# Mutating a nanobody against a cold-shock protein

The target is a cold-shock protein from Bacteroidota, possibly a single domain of it: MSPENIPLGIPKLENLPVDPIRSGTVTFFNESKGYGFIRDAQTQESLFVHVNGIAEQIKEGNTVTFQVEKGAKGLNAVKVKRLAK

The starting nanobody, numbered sequentially along its chain, is: EVQLVESGGGLVQAGDSLRLSCTASGRTVSSLNVAWFRQAPGKEREFVSVIFLEDGYTDYADSVRGRFSISADSAKNTVYLQMNSLKPEDTAVYYCAVTSGDEMPYINNEDDYDHWGQGTQVTVSS

Predicted structure:
Amino acid sequence: MSPENIPLGIPKLENLPVDPIRSGTVTFFNESKGYGFIRDAQTQESLFVHVNGIAEQIKEGNTVTFQVEKGAKGLNAVKVKRLAK
Amino acid sequence: EVQLVESGGGLVQAGDSLRLSCTASGRTVSSLNVAWFRQAPGKEREFVSVIFLEDGYTDYADSVRGRFSISADSAKNTVYLQMNSLKPEDTAVYYCAVTSGDEMPYINNEDDYDHWGQGTQVTVSS
């Protein structure tokens, strides 16, 4: 991945290339409220996820893949897919 | 209107522990999302920790994970930040902040927090 192709989703590891497909762990998910958070395994940042950005049902503790998208208030996880269990 | 008062700051040495308190009045904390932020002189204010009291969710900035612990005592309308293994880089003014609504906060975005305390100074000498 070339640095010029990295989406605007700057990790704490400044100036390092970021894989467009990220992996992480669901740290919080409230199905009735329709949102949760995912900890990015590479950057250790918590990313907001809305239920509309999730392809499969997820719960706290799941390992997922996702992409980063800029939302109105910050960075969101989208296209979230459960990797295991 | 909610008001927040931080306390428990002080001067300690590296390796020491401190517990900060954030006491709310005007509203119960049990329906709030409460966060700690800190600001060292000349630096931007940064996220430290959050607790969603209704949901039981807690989270931490990577720089403090494993050393700091956030908790609450609803009977005292108070949120605590237990700070262990303090380092000189933890020196800062610590602020508690809350959301006043049912909105889903971006936990590390200070613009999502509606009310802030005045801050309590923590100084860690080597």

All structures and binding changes described here are computed predictions, not laboratory observations.

1. Gly101, in the binder's CDR3 loop, has no lasting contact with the target. Would G101A tighten or loosen the modelled grip? Prediction: Tighten it. The Ala101 backbone hydrogen-bonds to target Lys33, and binder Ile107 gains contact with target Ser46. Alanine is less flexible than glycine and may steady the loop. This mutant becomes the running best.

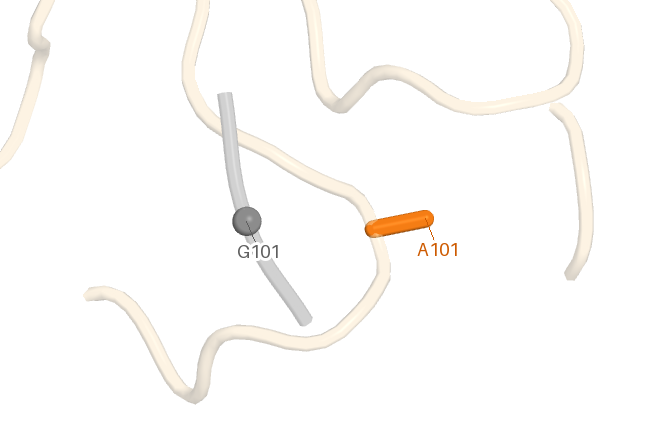
G101A, with the old binder laid onto the new pose, the old side chain gray and the new one orange; target residues, blue in close-ups, are too distant to appear here. Throughout, dashed lines are the polar contacts of just the one model drawn; the text counts only contacts that most of the models share.

2. Binder Tyr106, in CDR3, lies against target Phe48, Lys73, Gly74 and Asn76, and hydrogen-bonds to that asparagine. True or false: Y106V would outperform the running best in predicted binding. Prediction: False, it would fall far short. No reliable bound arrangement emerges, probably because valine has neither the ring's reach nor its hydroxyl. Tyr106 stays.

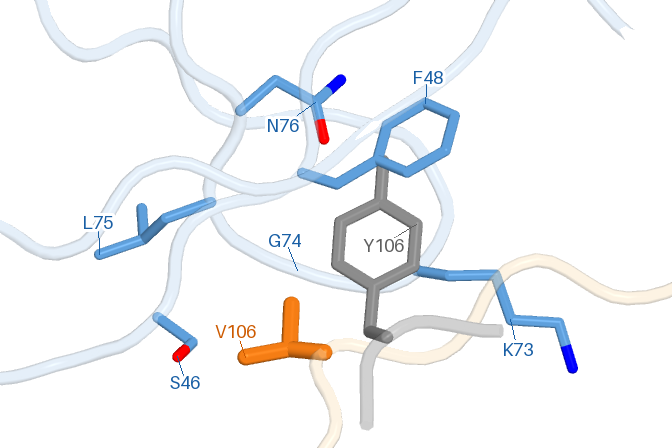
Y106V with target Ser46, Phe48, Lys73, Gly74, Leu75 and Asn76.

3. In the binder's CDR2, Tyr57 rests on target Thr27, Phe28 and Phe37. Suppose Y57R were present. Would the nanobody become a poorer binder? Prediction: Yes, a much poorer one. The mutant cannot be placed on the target with confidence. A flexible, charged side chain seems a poor substitute for a ring on this aromatic patch, and Tyr57 remains.

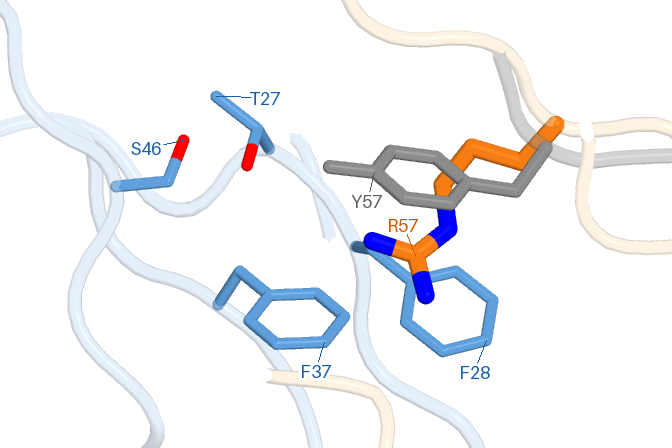
Y57R laid onto the earlier pose, with target Thr27, Phe28, Phe37 and Ser46.

4. Y106S removes the binder ring that spans target Phe48, Lys73, Gly74 and Asn76. Is this mutant a worse binder than the running best? Prediction: Yes, it binds worse. Its position on the target is uncertain. Serine has a hydroxyl, but presumably holds it too near the backbone to stand in for tyrosine's. The mutation is dropped.

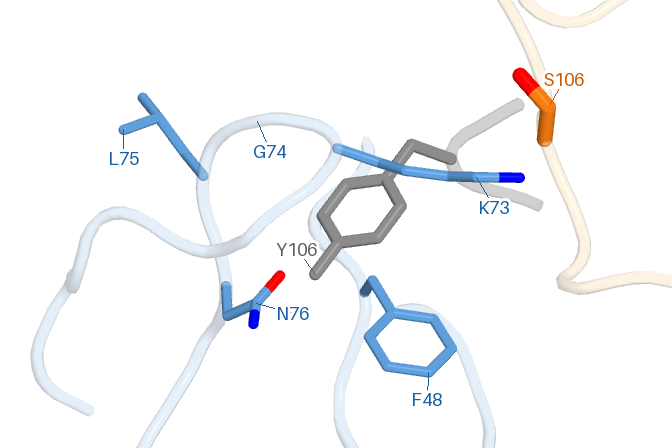
Y106S with target Phe48, Lys73, Gly74, Leu75 and Asn76.

5. Y106N puts an amide in place of the same tyrosine, the hydrogen-bond partner of target Asn76. Would it tighten or loosen the grip? Prediction: Loosen it. Again no dependable complex emerges, and Tyr106 is kept. Valine, serine and asparagine together suggest that a smaller group, whether hydrophobic or polar, cannot replace the ring here.

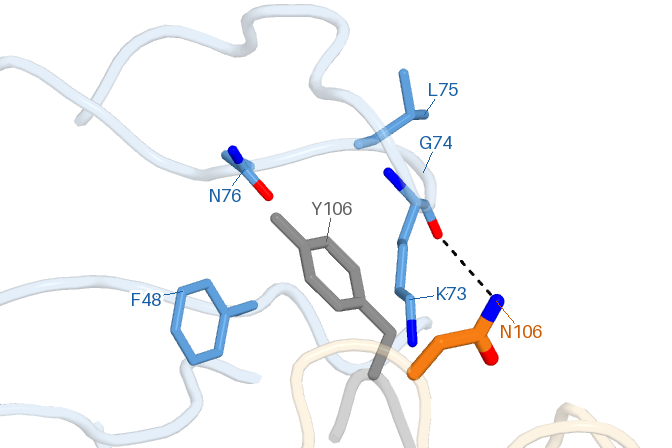
Y106N with target Phe48, Lys73, Gly74, Leu75 and Asn76.

6. Y57F takes the hydroxyl off the binder ring that meets target Thr27, Phe28 and Phe37. True or false: this mutant would bind better than the running best. Prediction: False, the two would roughly tie. Phe57 touches the same residues, though binder Asp55 loses its salt bridge to target Lys33. Set beside Y57R, this suggests that the ring matters more than the hydroxyl. The running best keeps Tyr57.

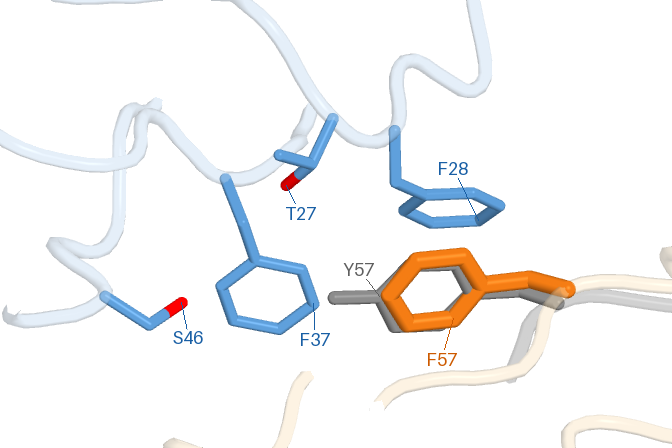
Y57F with target Thr27, Phe28, Phe37 and Ser46.

7. Binder Pro105, in CDR3, only grazes target Tyr35, Phe37 and Phe48. Suppose P105L were present. Would binding suffer? Prediction: Yes, severely. The mutant has no trustworthy placement on the target. Proline restricts the backbone, so its value may lie in shaping the loop for its neighbours. Pro105 is retained.

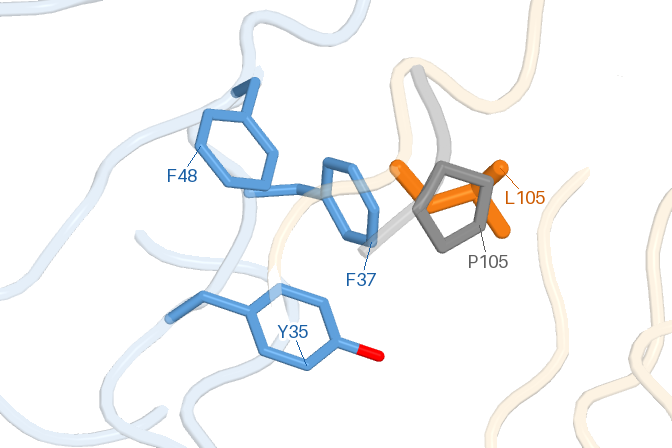
P105L laid onto the earlier pose, with target Tyr35, Phe37 and Phe48.

8. Binder Ile107, also in CDR3, sits against target Phe37 and Ser46. Is the nanobody a worse binder after I107L? Prediction: No, it binds better. Leu107 keeps only the Phe37 contact, while binder Phe52 parts from target Tyr35 and binder Asp55 loses its salt bridge to target Lys33. These losses do not explain the gain, though leucine's different branching may fit more comfortably. I107L joins G101A in the running best.

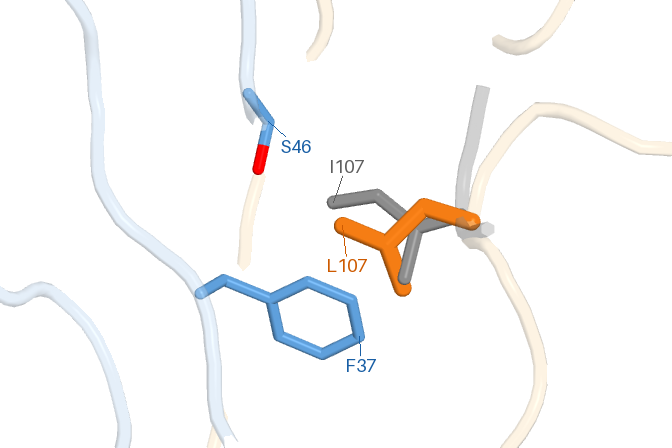
I107L with target Phe37 and Ser46.

9. Phe52, in the binder's CDR2, presses on target Phe28 and Phe37. Would F52W strengthen or weaken the hold on the target? Prediction: Weaken it greatly. No convincing bound structure results. Tryptophan is also aromatic, but its double ring may be too bulky for a space that suits phenylalanine. Phe52 stays.

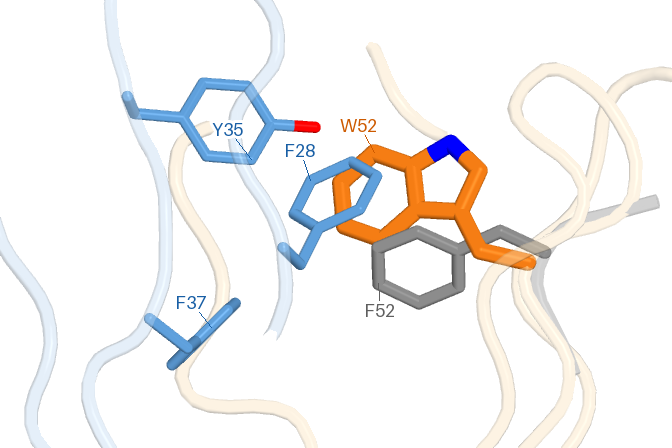
F52W with target Phe28, Tyr35 and Phe37.

10. Binder Asp112, in CDR3, leans on target Lys73 and forms a salt bridge with it. True or false: D112S would outdo the running best in binding. Prediction: True, it would. Ser112 has no stable target contact, but binder Asp55 regains its bridge to target Lys33, and binder Pro105 settles against target Tyr35. An exposed salt bridge often contributes little, and giving this one up may let the loop sit better. D112S is carried forward.

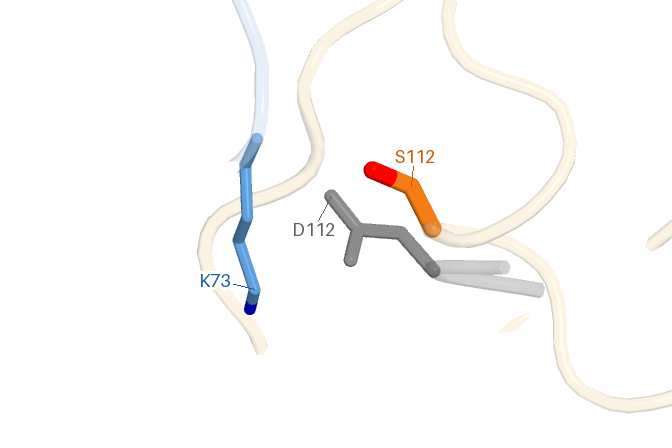
D112S with target Lys73.

11. Val34, in the binder's CDR1, makes no persistent contact with the target. Suppose V34I were present. Would this be a poorer binder? Prediction: No, about as good as before. Ile34 also stays out of the interface, which probably explains why the extra carbon matters so little. The running best keeps Val34.

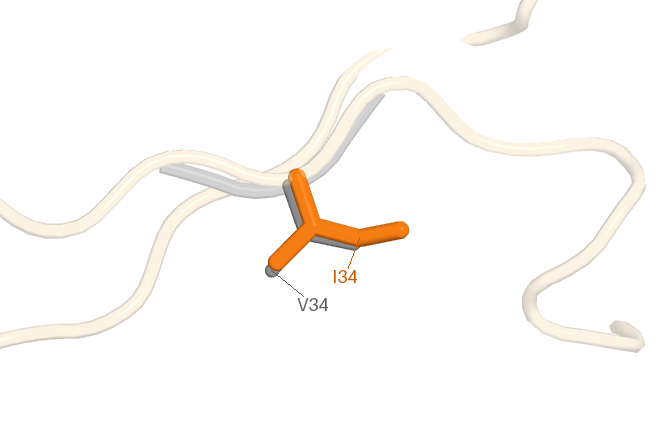
V34I, with no target residue near enough to draw.

12. Binder Asp59, in CDR2, forms a salt bridge with target Arg39. Does the D59S mutant bind less well than the running best? Prediction: Yes, far less well. Ser59 loses the bridge and merely brushes target Ser46. Binder Arg65 lies near target Arg39 in the starting complex, so the aspartate may also offset repulsion between those positive charges. Asp59 remains.

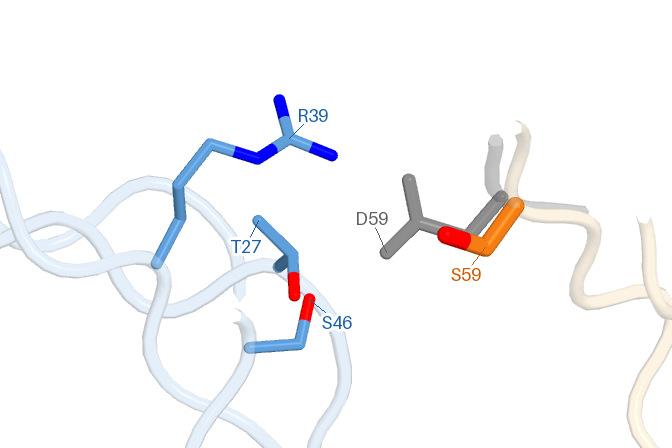
D59S with target Thr27, Arg39 and Ser46.

13. Binder Pro105 now rests on target Tyr35. Would P105I tighten or loosen the grip? Prediction: Loosen it sharply. Ile105 makes a backbone-to-backbone hydrogen bond with target Phe48, and the binder shifts. Its Phe52 leaves target Phe28 for Tyr35 and Phe48, and its Glu54 also meets target Tyr35. Binder Asp55 loses its bridge to target Lys33, and binder Asp62 separates from target Gln44. As with leucine, removing proline probably disturbs the loop's shape, so Pro105 stays.

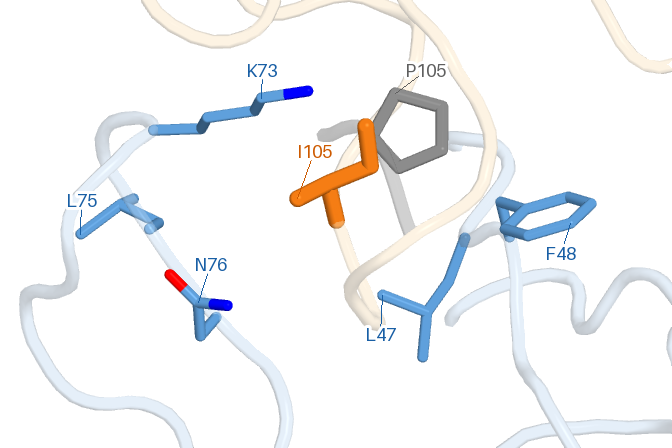
P105I, with the old binder laid onto the new pose, beside target Leu47, Phe48, Lys73, Leu75 and Asn76.

14. Binder Asn109, in CDR3, hydrogen-bonds to the backbone of target Lys73. True or false: N109L would bind better than the running best. Prediction: False, it would underperform. Leu109 lies against that lysine, but its side chain cannot form a hydrogen bond, and the nonpolar contact apparently does not compensate. The mutation is set aside.

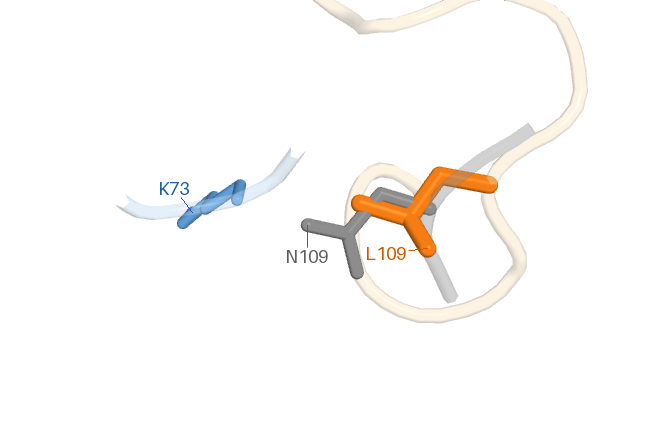
N109L with target Lys73.

15. Suppose N109Y replaced that same asparagine, the binder's link to the backbone of target Lys73. Would the nanobody become a poorer binder? Prediction: Yes, a poorer one. Tyr109 also touches the lysine without the hydrogen bond. Both replacements suggest that a short, well-placed polar group serves better here than added bulk. Asn109 is kept.

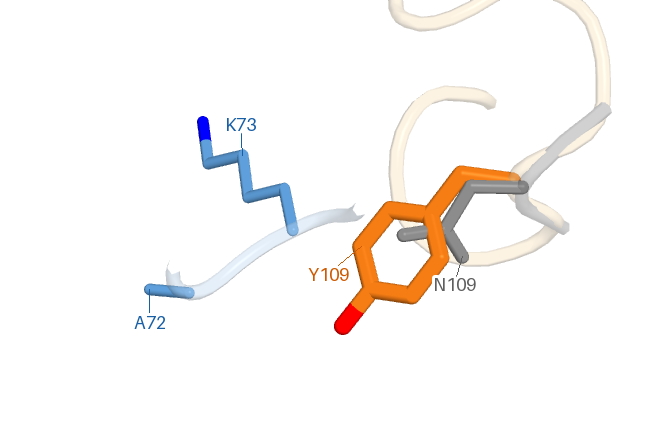
N109Y with target Ala72 and Lys73.

16. Binder Glu103, in CDR3, makes only glancing contact with target Tyr35. Is binding worse after E103D than in the running best? Prediction: No, it is better. Asp103 touches that tyrosine just as lightly, and binder Asp55 loses its bridge to target Lys33, so the contacts leave the gain unexplained. The shorter side chain may favor a useful loop shape. E103D enters the running best.

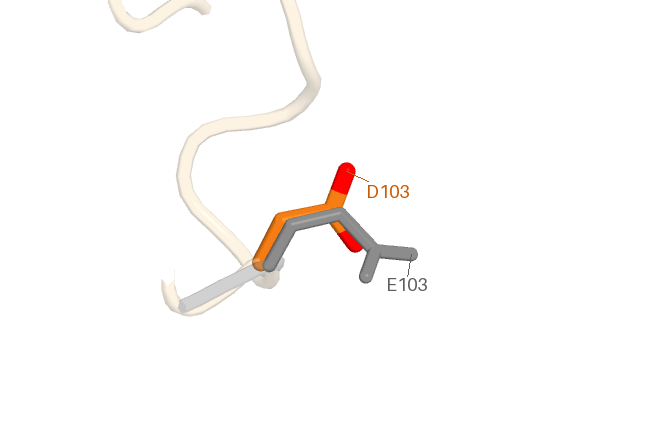
E103D, with no target residue near enough to draw.

17. Binder Asp59 now pairs with target Arg39 and hydrogen-bonds to target Ser46. Would D59L tighten or loosen the grip? Prediction: Loosen it greatly. The bound arrangement becomes uncertain. Leucine resembles aspartate in shape but can make neither interaction, and together with D59S this points to a need for negative charge. Asp59 stays.

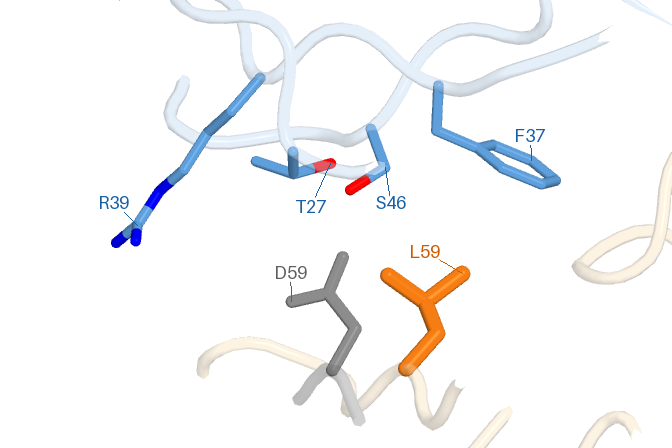
D59L with target Thr27, Phe37, Arg39 and Ser46.

The best design overall carries G101A/E103D/I107L/D112S. It is predicted to bind far better than the starting nanobody, and its interface is modelled with moderate confidence. Its sequence is: EVQLVESGGGLVQAGDSLRLSCTASGRTVSSLNVAWFRQAPGKEREFVSVIFLEDGYTDYADSVRGRFSISADSAKNTVYLQMNSLKPEDTAVYYCAVTSADDMPYLNNEDSYDHWGQGTQVTVSS

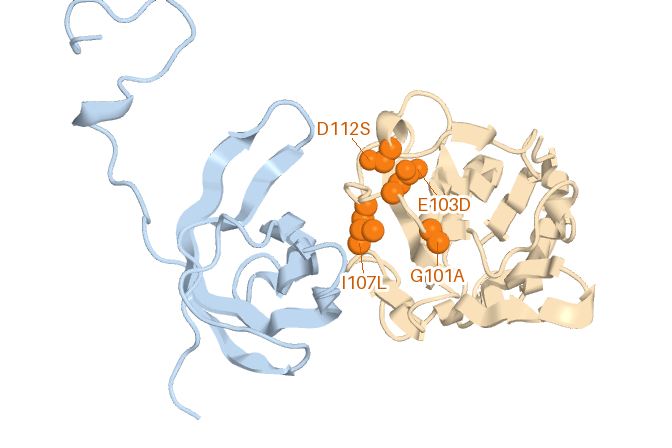
The final complex, with the target pale blue, the binder pale orange and the side chains of G101A/E103D/I107L/D112S as orange spheres.

The predictions favor a binder that covers this target's exposed aromatic strands with well-fitted rings and hydrophobic side chains. In CDR2, that means phenylalanine at 52 and tyrosine or phenylalanine at 57, both over target Phe28 and Phe37. In CDR3, it means Tyr106 against target Phe48 and Asn76, and Leu107 on target Phe37. Binder Met104 covers target Tyr35 and Phe48, although no mutant tests it.

Around this core, the predictions favor binder Asp59 opposite target Arg39, and binder Asn109 at the backbone of target Lys73. They also prefer Ala101, Asp103, Pro105 and Ser112 in CDR3, perhaps for their effect on loop shape. Salt bridges appear unequal in value: the one from binder Asp59 seems important, whereas those from Asp55 and Asp112 are absent from the best design.

For predicted binding, the changes to avoid are enlarging the ring at 52, putting arginine at 57, removing the charge at 59, exchanging Pro105 for a branched hydrophobic residue, shrinking Tyr106, and trading the hydrogen bond at 109 for bulk.